The binder covers a largely helical surface of the flagellar basal body rod protein FlgB from Pseudomonadota, where hydrophobic side chains lie beside a lysine and an aspartate, bordered by a loop and a short strand. All structures and outcomes described here are computed predictions, and none has been measured.

The target sequence is: MSIDLVSAIASKALDGLFVRQIATANNIANASSEGFMPTSVSFEDALRNAAEVHAGDDTARIATRVANVTPLLTIETTGLTQGSRLDREIATASETSARYAMVTGMLDRTLQMQMLAIKGA

The starting binder, a nanobody, is: QVQLVESGGALVQPGGSLRLSCAASGFTFIIIDMRWYRQAPGKEREWVAAISGVTGITTYEDSVKGRFTISRDDARNTVYLQMNSLKPEDTAVYYCAAHVLELDPGGRVLPLNDHWGQGTQVTVSS

Backbone model:
């Protein structure tokens, strides 16, 4: 996988995580508001599917699929209310922050490896 | 409602340069990404370049690397595509697209929709 394609995938992941952070923060801020319909954000499966290599793929086709990924926002209309919902939103916020840090760390290590290859030549 | 408007398309000679612009306007919104696509007659639309509104990371399709540069002006909500060393195969209608995050007055995040401009014609004539 080319370095440019890795950066494209990572950039899409960071975009999705950012959207999830905003949605989760809004859900937490409105946890006690009657009539508020919380939203969840999904993008990981779509991004993984877009990045998969299929028979007949070239780099351009894969890059186009990755560029087209749109985070899916779903209105949560059923089931849990009150405290259980808030606990889940707080857990999501923590996980999202951890994943954001992990993806940015992966990009930083990739850049460091590029710089080492240039210097070691 | 967010609107995207492309400009800058023209007829140029091979080896020439053009700068395309894509201006976003509307009420309260956050740009998640902005992307350039192109479509030649009889061909599928293909991705050319993208810039993240979140990180500023730029990405390019292989055939335009080193020749095209995407950049943004956050104060004007505008993205540019600087196209150098243009070739006849770059002839196409160029489209700007964006994923935009909008909030309703109650603070709920609205479903993301892909927004598209009208397109601007670039012709590289040999």
């Amino acid at each position: 996988m080319s370095i440019d394609l890795v950066s494209a995938i990572a950039s899409k992941a960071l975009d999705g995580l950012f959207v999830r952070q905003i949605a989760t923060a809004n859900n937490i801020a409105n946890a006690s508001s009657e009539g508020f319909m919380p939203t969840s954000v999904s993008f990981e499966d779509a991004l993984r599917n877009a990045a998969e290599v299929h028979a007949g793929d070239d780099t351009a086709r894969i890059a186009t699929r990755v560029a087209n990924v749109t985070p899916l926002l779903t209105i949560e209309t059923t089931g849990l209310t009150q405290g259980s919902r808030l606990d889940r939103e707080i857990a999501t916020a923590s996980e999202t922050s951890a994943r954001y840090a992990m993806v940015t760390g992966m990009l930083d290590r990739t850049l460091q490896m590029q710089m080492l290859a240039i210097k070691g030549a | 409602q967010v609107q995207l408007v492309e400009s800058g398309g023209a007829l140029v000679q091979p080896g020439g340069s053009l700068r395309l612009s894509c201006a976003a306007s509307g009420f309260t919104f956050i740009i998640i990404d902005m992307r350039w696509y192109r479509q030649a007659p009889g061909k599928e639309r293909e991705w050319v370049a993208a810039i993240s509104g979140v990180t500023g990371i730029t990405t390019y399709e292989d055939s335009v690397k080193g020749r095209f540069t995407i950049s943004r002006d956050d104060a004007r909500n505008t993205v540019y595509l600087q196209m150098n060393s243009l070739k006849p195969e770059d002839t196409a209608v160029y489209y700007c697209a964006a994923h935009v995050l909008e909030l309703d007055p109650g603070g709920r995040v609205l479903p993301l929709n892909d927004h598209w401009g009208q397109g601007t014609q670039v012709t590289v004539s040999s």

Numbering is sequential along each chain and follows no antibody scheme. The binder's CDR1 and CDR2 lie along the target helix bearing Lys12, Asp15 and Phe18, its CDR3 reaches target Ile22 and Pro71, and its framework meets target Ala67 and Asn68. All replacements are in the binder, and each mutant is compared with the reference, the best design so far.

Put simply, Ser52→Thr/His99→Val is predicted to make the binder stick far less tightly. In the reference, Ser52 in CDR2 hydrogen-bonds to target Asp15, and His99 in CDR3 to target Thr70. Threonine adds a branch and valine has no polar group, so either might disturb a bond, but the mutant cannot be placed reliably enough to tell.

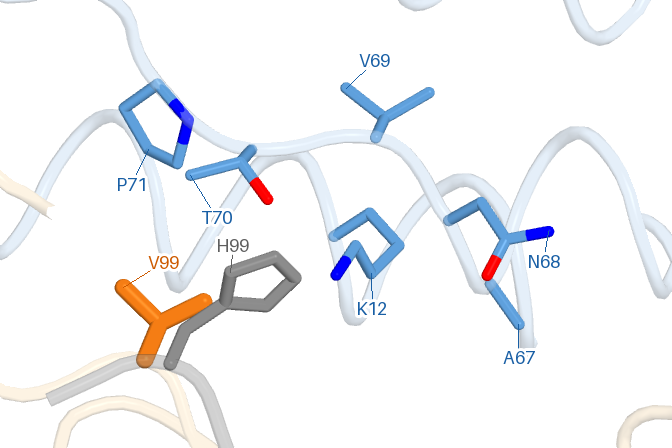
His99→Val near target Thr70 and Pro71, with the old side chain gray, the new one orange and target residues blue. Only one of the repeated predictions is pictured each time, with dashes for its possible hydrogen bonds; only those that persist from model to model count as bonds in the text.

By the model's reckoning, the Ser52→Asn/Val109→Ser variant is a much weaker binder than the reference. Asparagine lengthens the partner of target Asp15, while serine removes a hydrophobic CDR3 side chain resting on target Asn26 and Leu73. No dependable complex emerges to show which matters more.

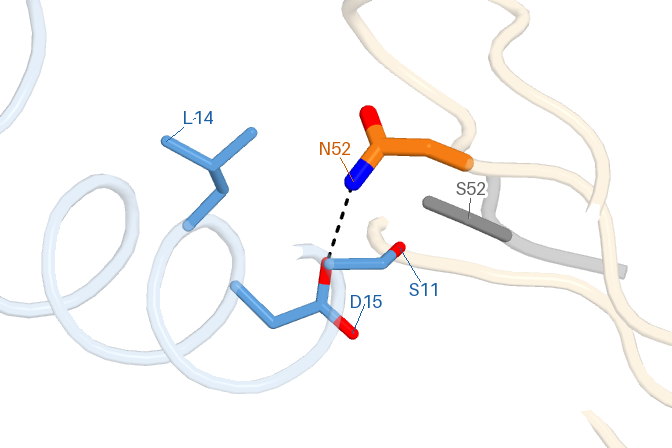
Ser52→Asn beside target Ser11, Leu14 and Asp15.

The Arg35→Tyr/Leu110→Gly mutant looks, in the prediction, like a long step backward. Arg35 in CDR1 lies against target Ala67, close to the like charge of target Lys12, and Leu110 in CDR3 grazes target Leu73. Removing that charge might seem helpful, yet the mutant finds no convincing position on the target.

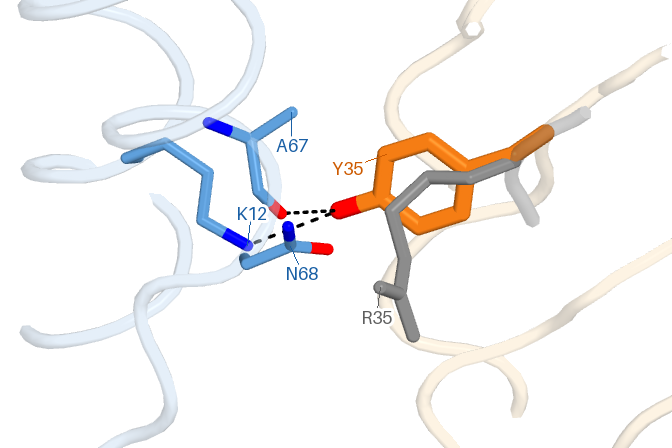
Arg35→Tyr with target Lys12, Ala67 and Asn68.

Asp33→Lys/Leu103→Phe is expected to loosen the binder's hold greatly. Asp33 in CDR1 forms a salt bridge with target Lys12, despite the nearby target Asp15, whereas Leu103 in CDR3 has no lasting contact. The new geometry is uncertain, but turning that attraction into repulsion is the likelier cause.

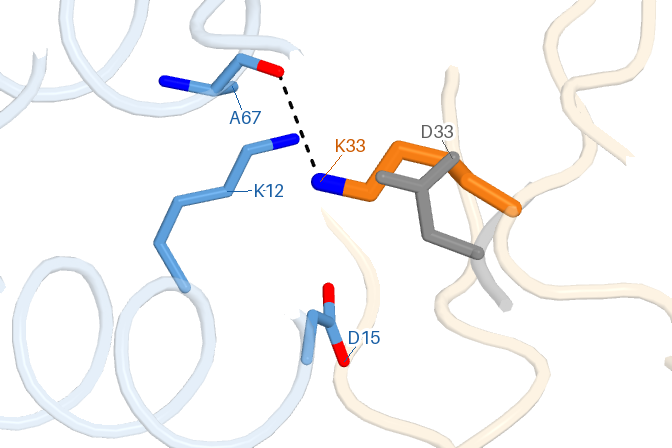
Asp33→Lys with target Lys12, Asp15 and Ala67.

As modelled, Arg35→Gly/Arg108→Ile binds far more weakly than the reference. Glycine removes the side chain lying on target Ala67, and isoleucine replaces a CDR3 arginine that only brushes target Phe36, Met37 and Ile75. Suspicion falls on position 35, although there is no trustworthy complex to inspect.

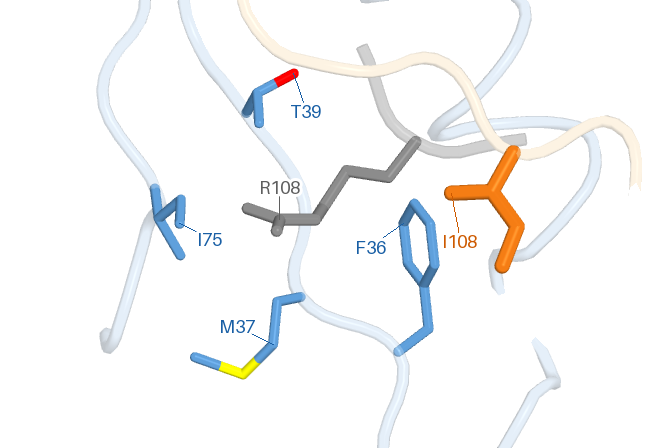
Arg108→Ile near target Phe36, Met37 and Ile75.

The Val54→Lys/Ile57→Tyr mutant looks like an improvement in the model, and becomes the reference. In CDR2, Val54 rests on target Asp15 and Phe18; lysine keeps Phe18, reaches target Tyr100 and hydrogen-bonds to target Gln21. Tyr57 keeps isoleucine's contact with target Ser11 and adds target Leu107. Binder Ile30 also settles against target Phe18 and Ile22. The longer side chains plausibly broaden the interface, though neither can be credited alone.

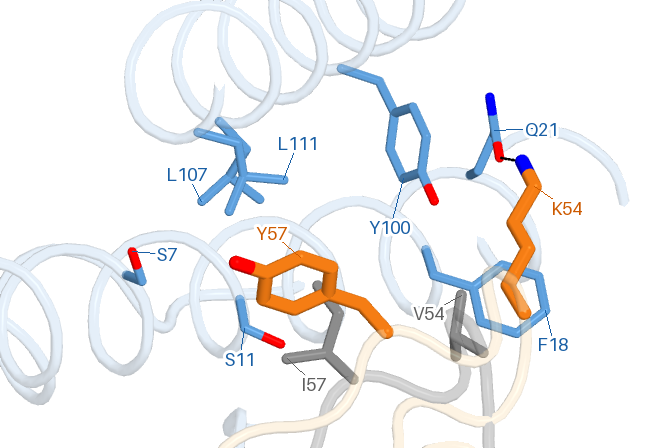
Val54→Lys/Ile57→Tyr among target Ser11, Phe18, Gln21, Tyr100 and Leu107.

Tyr57→Met/Asp114→Thr is predicted to make the binder stick less tightly. Methionine retains target Ser11 and Leu107 and adds target Ser7, while position 114 in CDR3 skims target Thr70 as before. Binder Arg35 no longer rests on target Ala67. A flexible chain may fill this site less well than a ring.

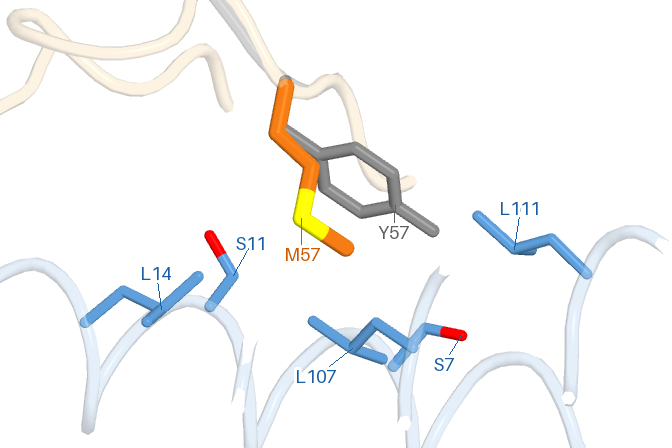
Tyr57→Met against target Ser7, Ser11 and Leu107.

By the model's estimate, Ile32→Leu/Asp114→Met is a much weaker binder than the reference. Leu32 in CDR1 meets target Asp15, Phe18 and Val19 just as isoleucine does, and Met114 loses a faint contact with target Thr70. Binder Lys54 gives up its bond to target Gln21, hinting that the altered branching at 32 unsettles the fit.

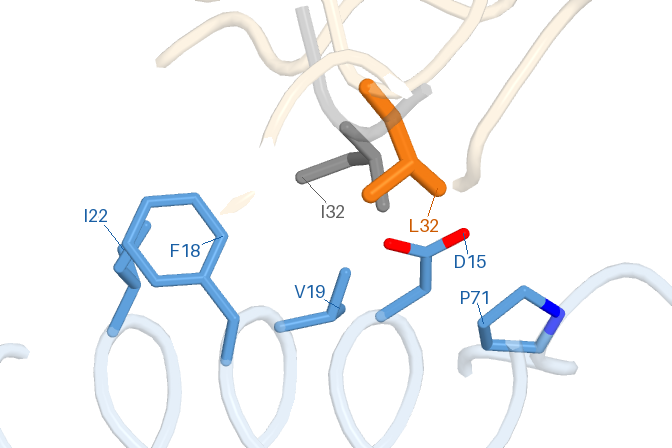
Ile32→Leu with target Asp15, Phe18, Val19 and Pro71.

The Ile32→Leu/Tyr57→Arg mutant comes out of the computation as a large step backward. Leu32 now loses target Asp15, Arg57 keeps target Leu107 but loses target Ser11, and binder Ile30 leaves target Phe18 and Ile22. The recurrence of leucine suggests that shape matters at 32 as well as hydrophobicity.

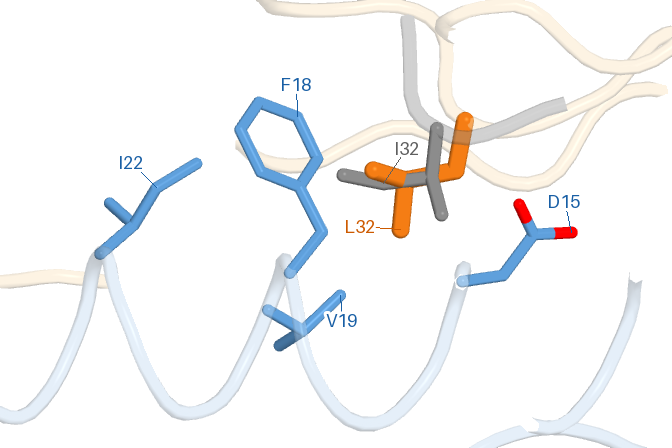
Ile32→Leu beside target Asp15, Phe18, Val19 and Ile22.

In short, Lys54→Ile/Leu110→Lys is expected to weaken binding sharply. Isoleucine stays on target Phe18 but loses target Tyr100 and the bond to target Gln21, while position 110 remains at the edge of target Leu73. Hydrogen bonds from binder Arg35 and Trp47 to target Ala67 and Thr64, respectively, also disappear, so the damage may extend beyond CDR2.

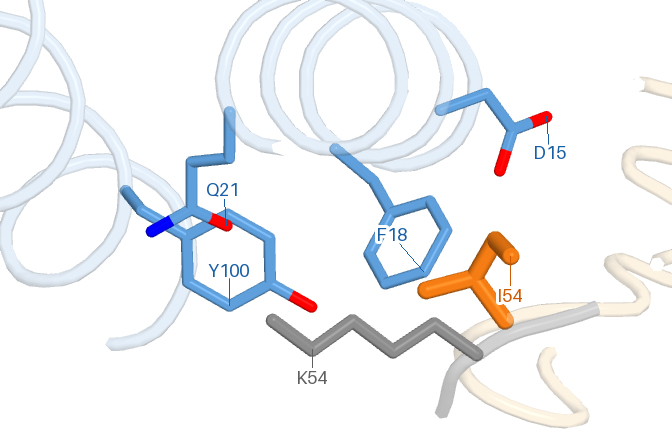
Lys54→Ile near target Phe18, Gln21 and Tyr100.

The model rates Lys54→Val/His99→Arg a weaker binder than the reference. Valine trades target Gln21 and Tyr100 for target Asp15. Arg99 preserves the bond to target Thr70 and adds one to the backbone of target Asn68, but brings positive charge near target Lys12, which may offset that gain.

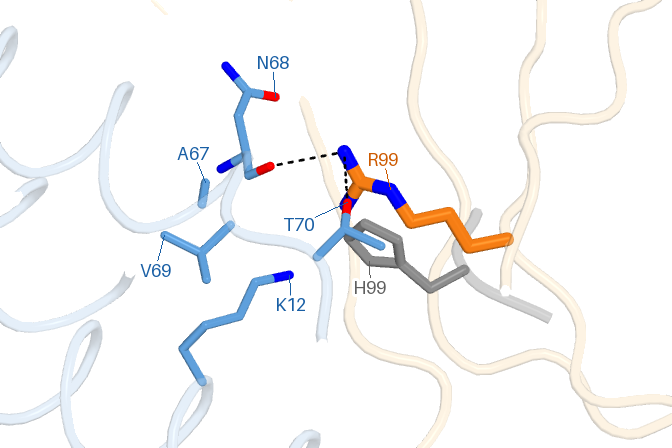
His99→Arg with target Lys12, Asn68 and Thr70.

The Tyr57→Pro/Leu110→Val mutant looks like a severe predicted setback. Proline removes the ring lying on target Ser11 and Leu107 and constrains the backbone, which probably matters more than trimming the peripheral Leu110. The mutant's own placement remains unresolved.

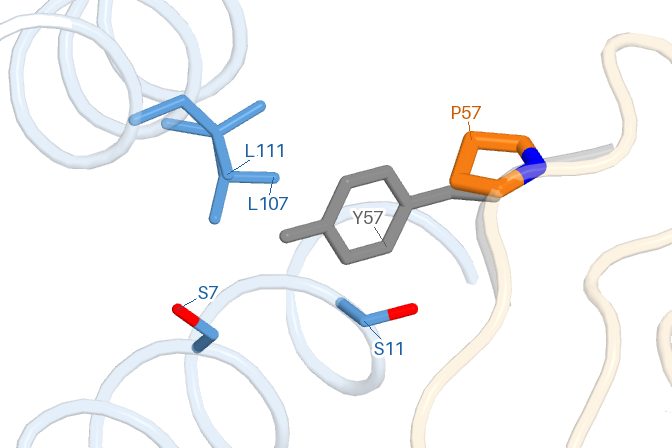
Tyr57→Pro, overlaid on the reference pose, with target Ser11, Leu107 and Leu111.

Lys54→Val/Arg108→Lys is computed to make the binder hold less tightly. Valine again gives up target Gln21 and Tyr100, binder Ile30 leaves target Ile22, and Lys108 loses arginine's glancing contacts around target Phe36. Binder Thr55 gains a hydrogen bond to target Ser11, apparently without making up the difference.

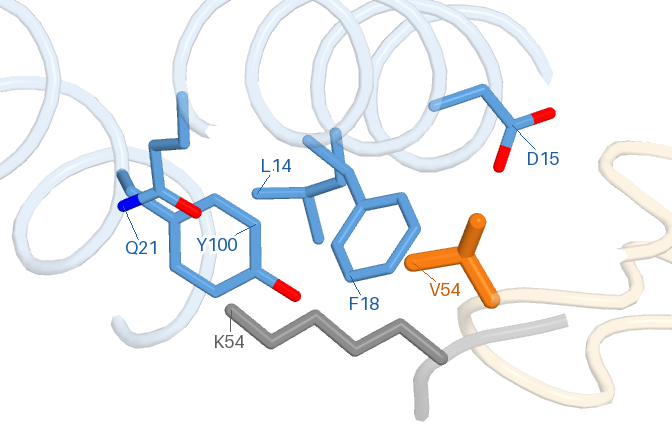
Lys54→Val among target Asp15, Phe18, Gln21 and Tyr100.

By the model's reckoning, Asp33→Ser/Lys54→Val binds far more weakly than the reference. Serine scarcely reaches target Lys12, and valine keeps target Phe18 and Tyr100 without the bond to target Gln21. The loss exceeds that of the earlier mutants carrying Lys54→Val, which points to the missing salt bridge.

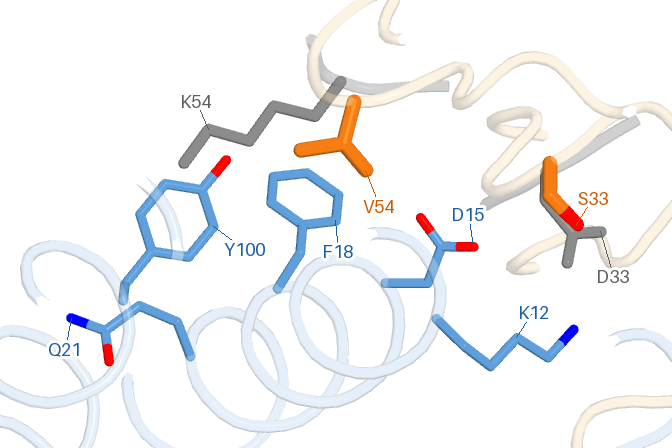
Asp33→Ser/Lys54→Val with target Lys12, Asp15, Phe18 and Tyr100.

Honestly, the Leu101→Phe/Leu110→Ile mutant looks like a wash in the prediction, and is not carried forward. Phenylalanine, like the CDR3 leucine it replaces, covers target Val19 and Ile22, and Ile110 still only grazes target Leu73. Both sites seem to tolerate these hydrophobic exchanges.

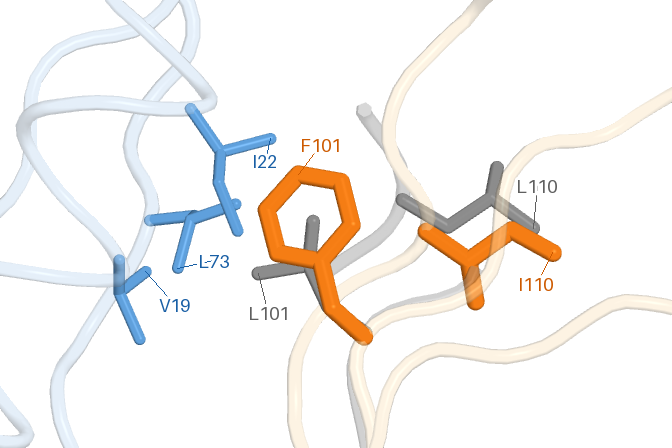
Leu101→Phe/Leu110→Ile against target Val19, Ile22 and Leu73.

Arg35→Ser/Leu110→Trp is predicted to make the binder stick much less tightly. Arg35 rests on target Ala67 and hydrogen-bonds to its backbone, whereas serine makes no stable contact. Tryptophan gains nothing evident at target Leu73, and binder Tyr57 loses target Ser11. Arginine's reach may be worth its proximity to a like charge.

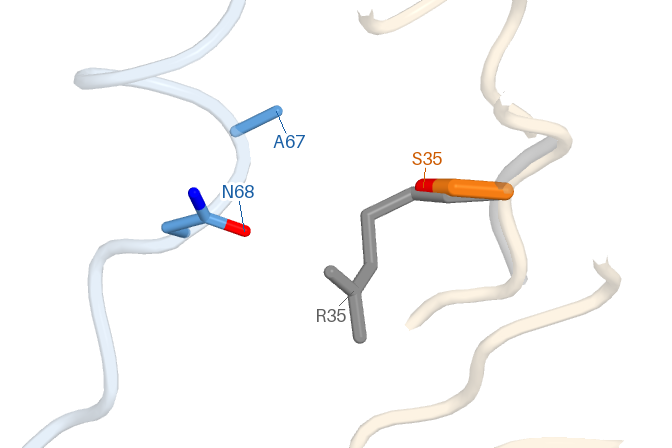
Arg35→Ser near target Ala67 and Asn68.

As modelled, the His99→Leu/Gly106→Ser variant is a stronger binder than the reference, and takes its place. Leucine exchanges the hydrogen bond to target Thr70 for contact with target Pro71, whose nonpolar ring plausibly suits it. Position 106 in CDR3 has no lasting contact either way, though serine could influence the loop. The gain comes despite binder Ser52 losing its bond to target Asp15.

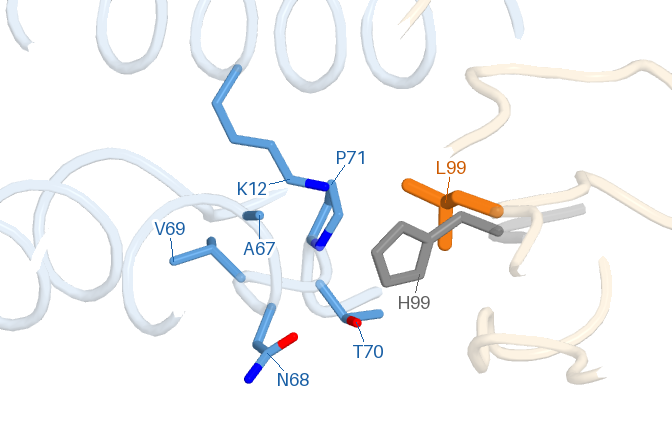
His99→Leu beside target Thr70 and Pro71.

The Lys54→Val/Pro111→Gly mutant looks like a predicted improvement, and both replacements are kept. Valine rests on target Asp15 and Phe18, giving up target Gln21 and Tyr100, while Gly111 in CDR3 brushes target Leu73 where proline has no steady partner. The binder shifts: its Ser52 regains target Asp15, and its Thr55 engages target Ser11 and Leu14. Since Lys54→Val otherwise accompanies losses, a more flexible CDR3, or the presence of Leu99, may allow a seating that suits valine.

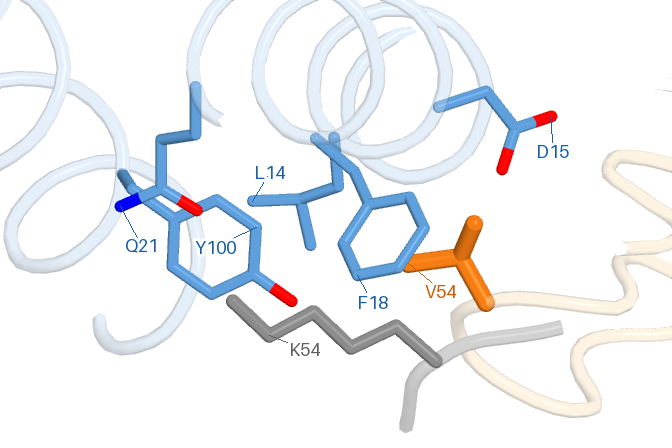
Lys54→Val with target Leu14, Asp15 and Phe18.

This mutant is the best design overall, with a confidently modelled interface and far better predicted binding than the start. Position 54 having returned to valine, its net replacements are Ile57→Tyr/His99→Leu/Gly106→Ser/Pro111→Gly.

Its sequence is: QVQLVESGGALVQPGGSLRLSCAASGFTFIIIDMRWYRQAPGKEREWVAAISGVTGYTTYEDSVKGRFTISRDDARNTVYLQMNSLKPEDTAVYYCAALVLELDPSGRVLGLNDHWGQGTQVTVSS

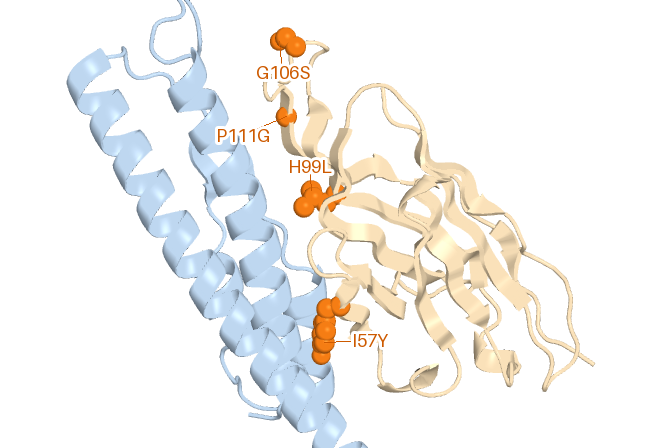
The whole final complex, with the target pale blue, the binder pale orange and side chains that differ from the start as orange spheres.

Against this target, the predictions favor hydrophobic cover around a few polar anchors, although paired replacements leave each position's role an inference. In CDR1 they favor branched Ile32 on target Phe18 and Val19, acidic Asp33 opposite target Lys12, and retention of Arg35, even though it is not among the final interface's main contacts. In CDR2 they favor small hydroxyl side chains at 52 and 55 for target Asp15 and Ser11, and an aromatic Tyr57, which in the final design spans target Ser7, Ala8, Ser11 and Leu111 and hydrogen-bonds to the backbone of target Asp4. Position 54 covers target Phe18, with valine or lysine preferred according to context.

In CDR3 the favored side chains are nonpolar: Leu99 and Leu112 around target Pro71, leucine or phenylalanine at 101 on target Ile22, and Val109 on target Asn26, with a flexible Gly111 in the loop. Framework Tyr37 and Trp47 complete the interface at target Asn68, Thr64 and Ala67. The predictions disfavor removing or reversing the binder's charge at 33, replacing Arg35, putting leucine at 32, and exchanging Tyr57 for methionine, arginine or proline, and they show no benefit from varying the peripheral positions 110 and 114.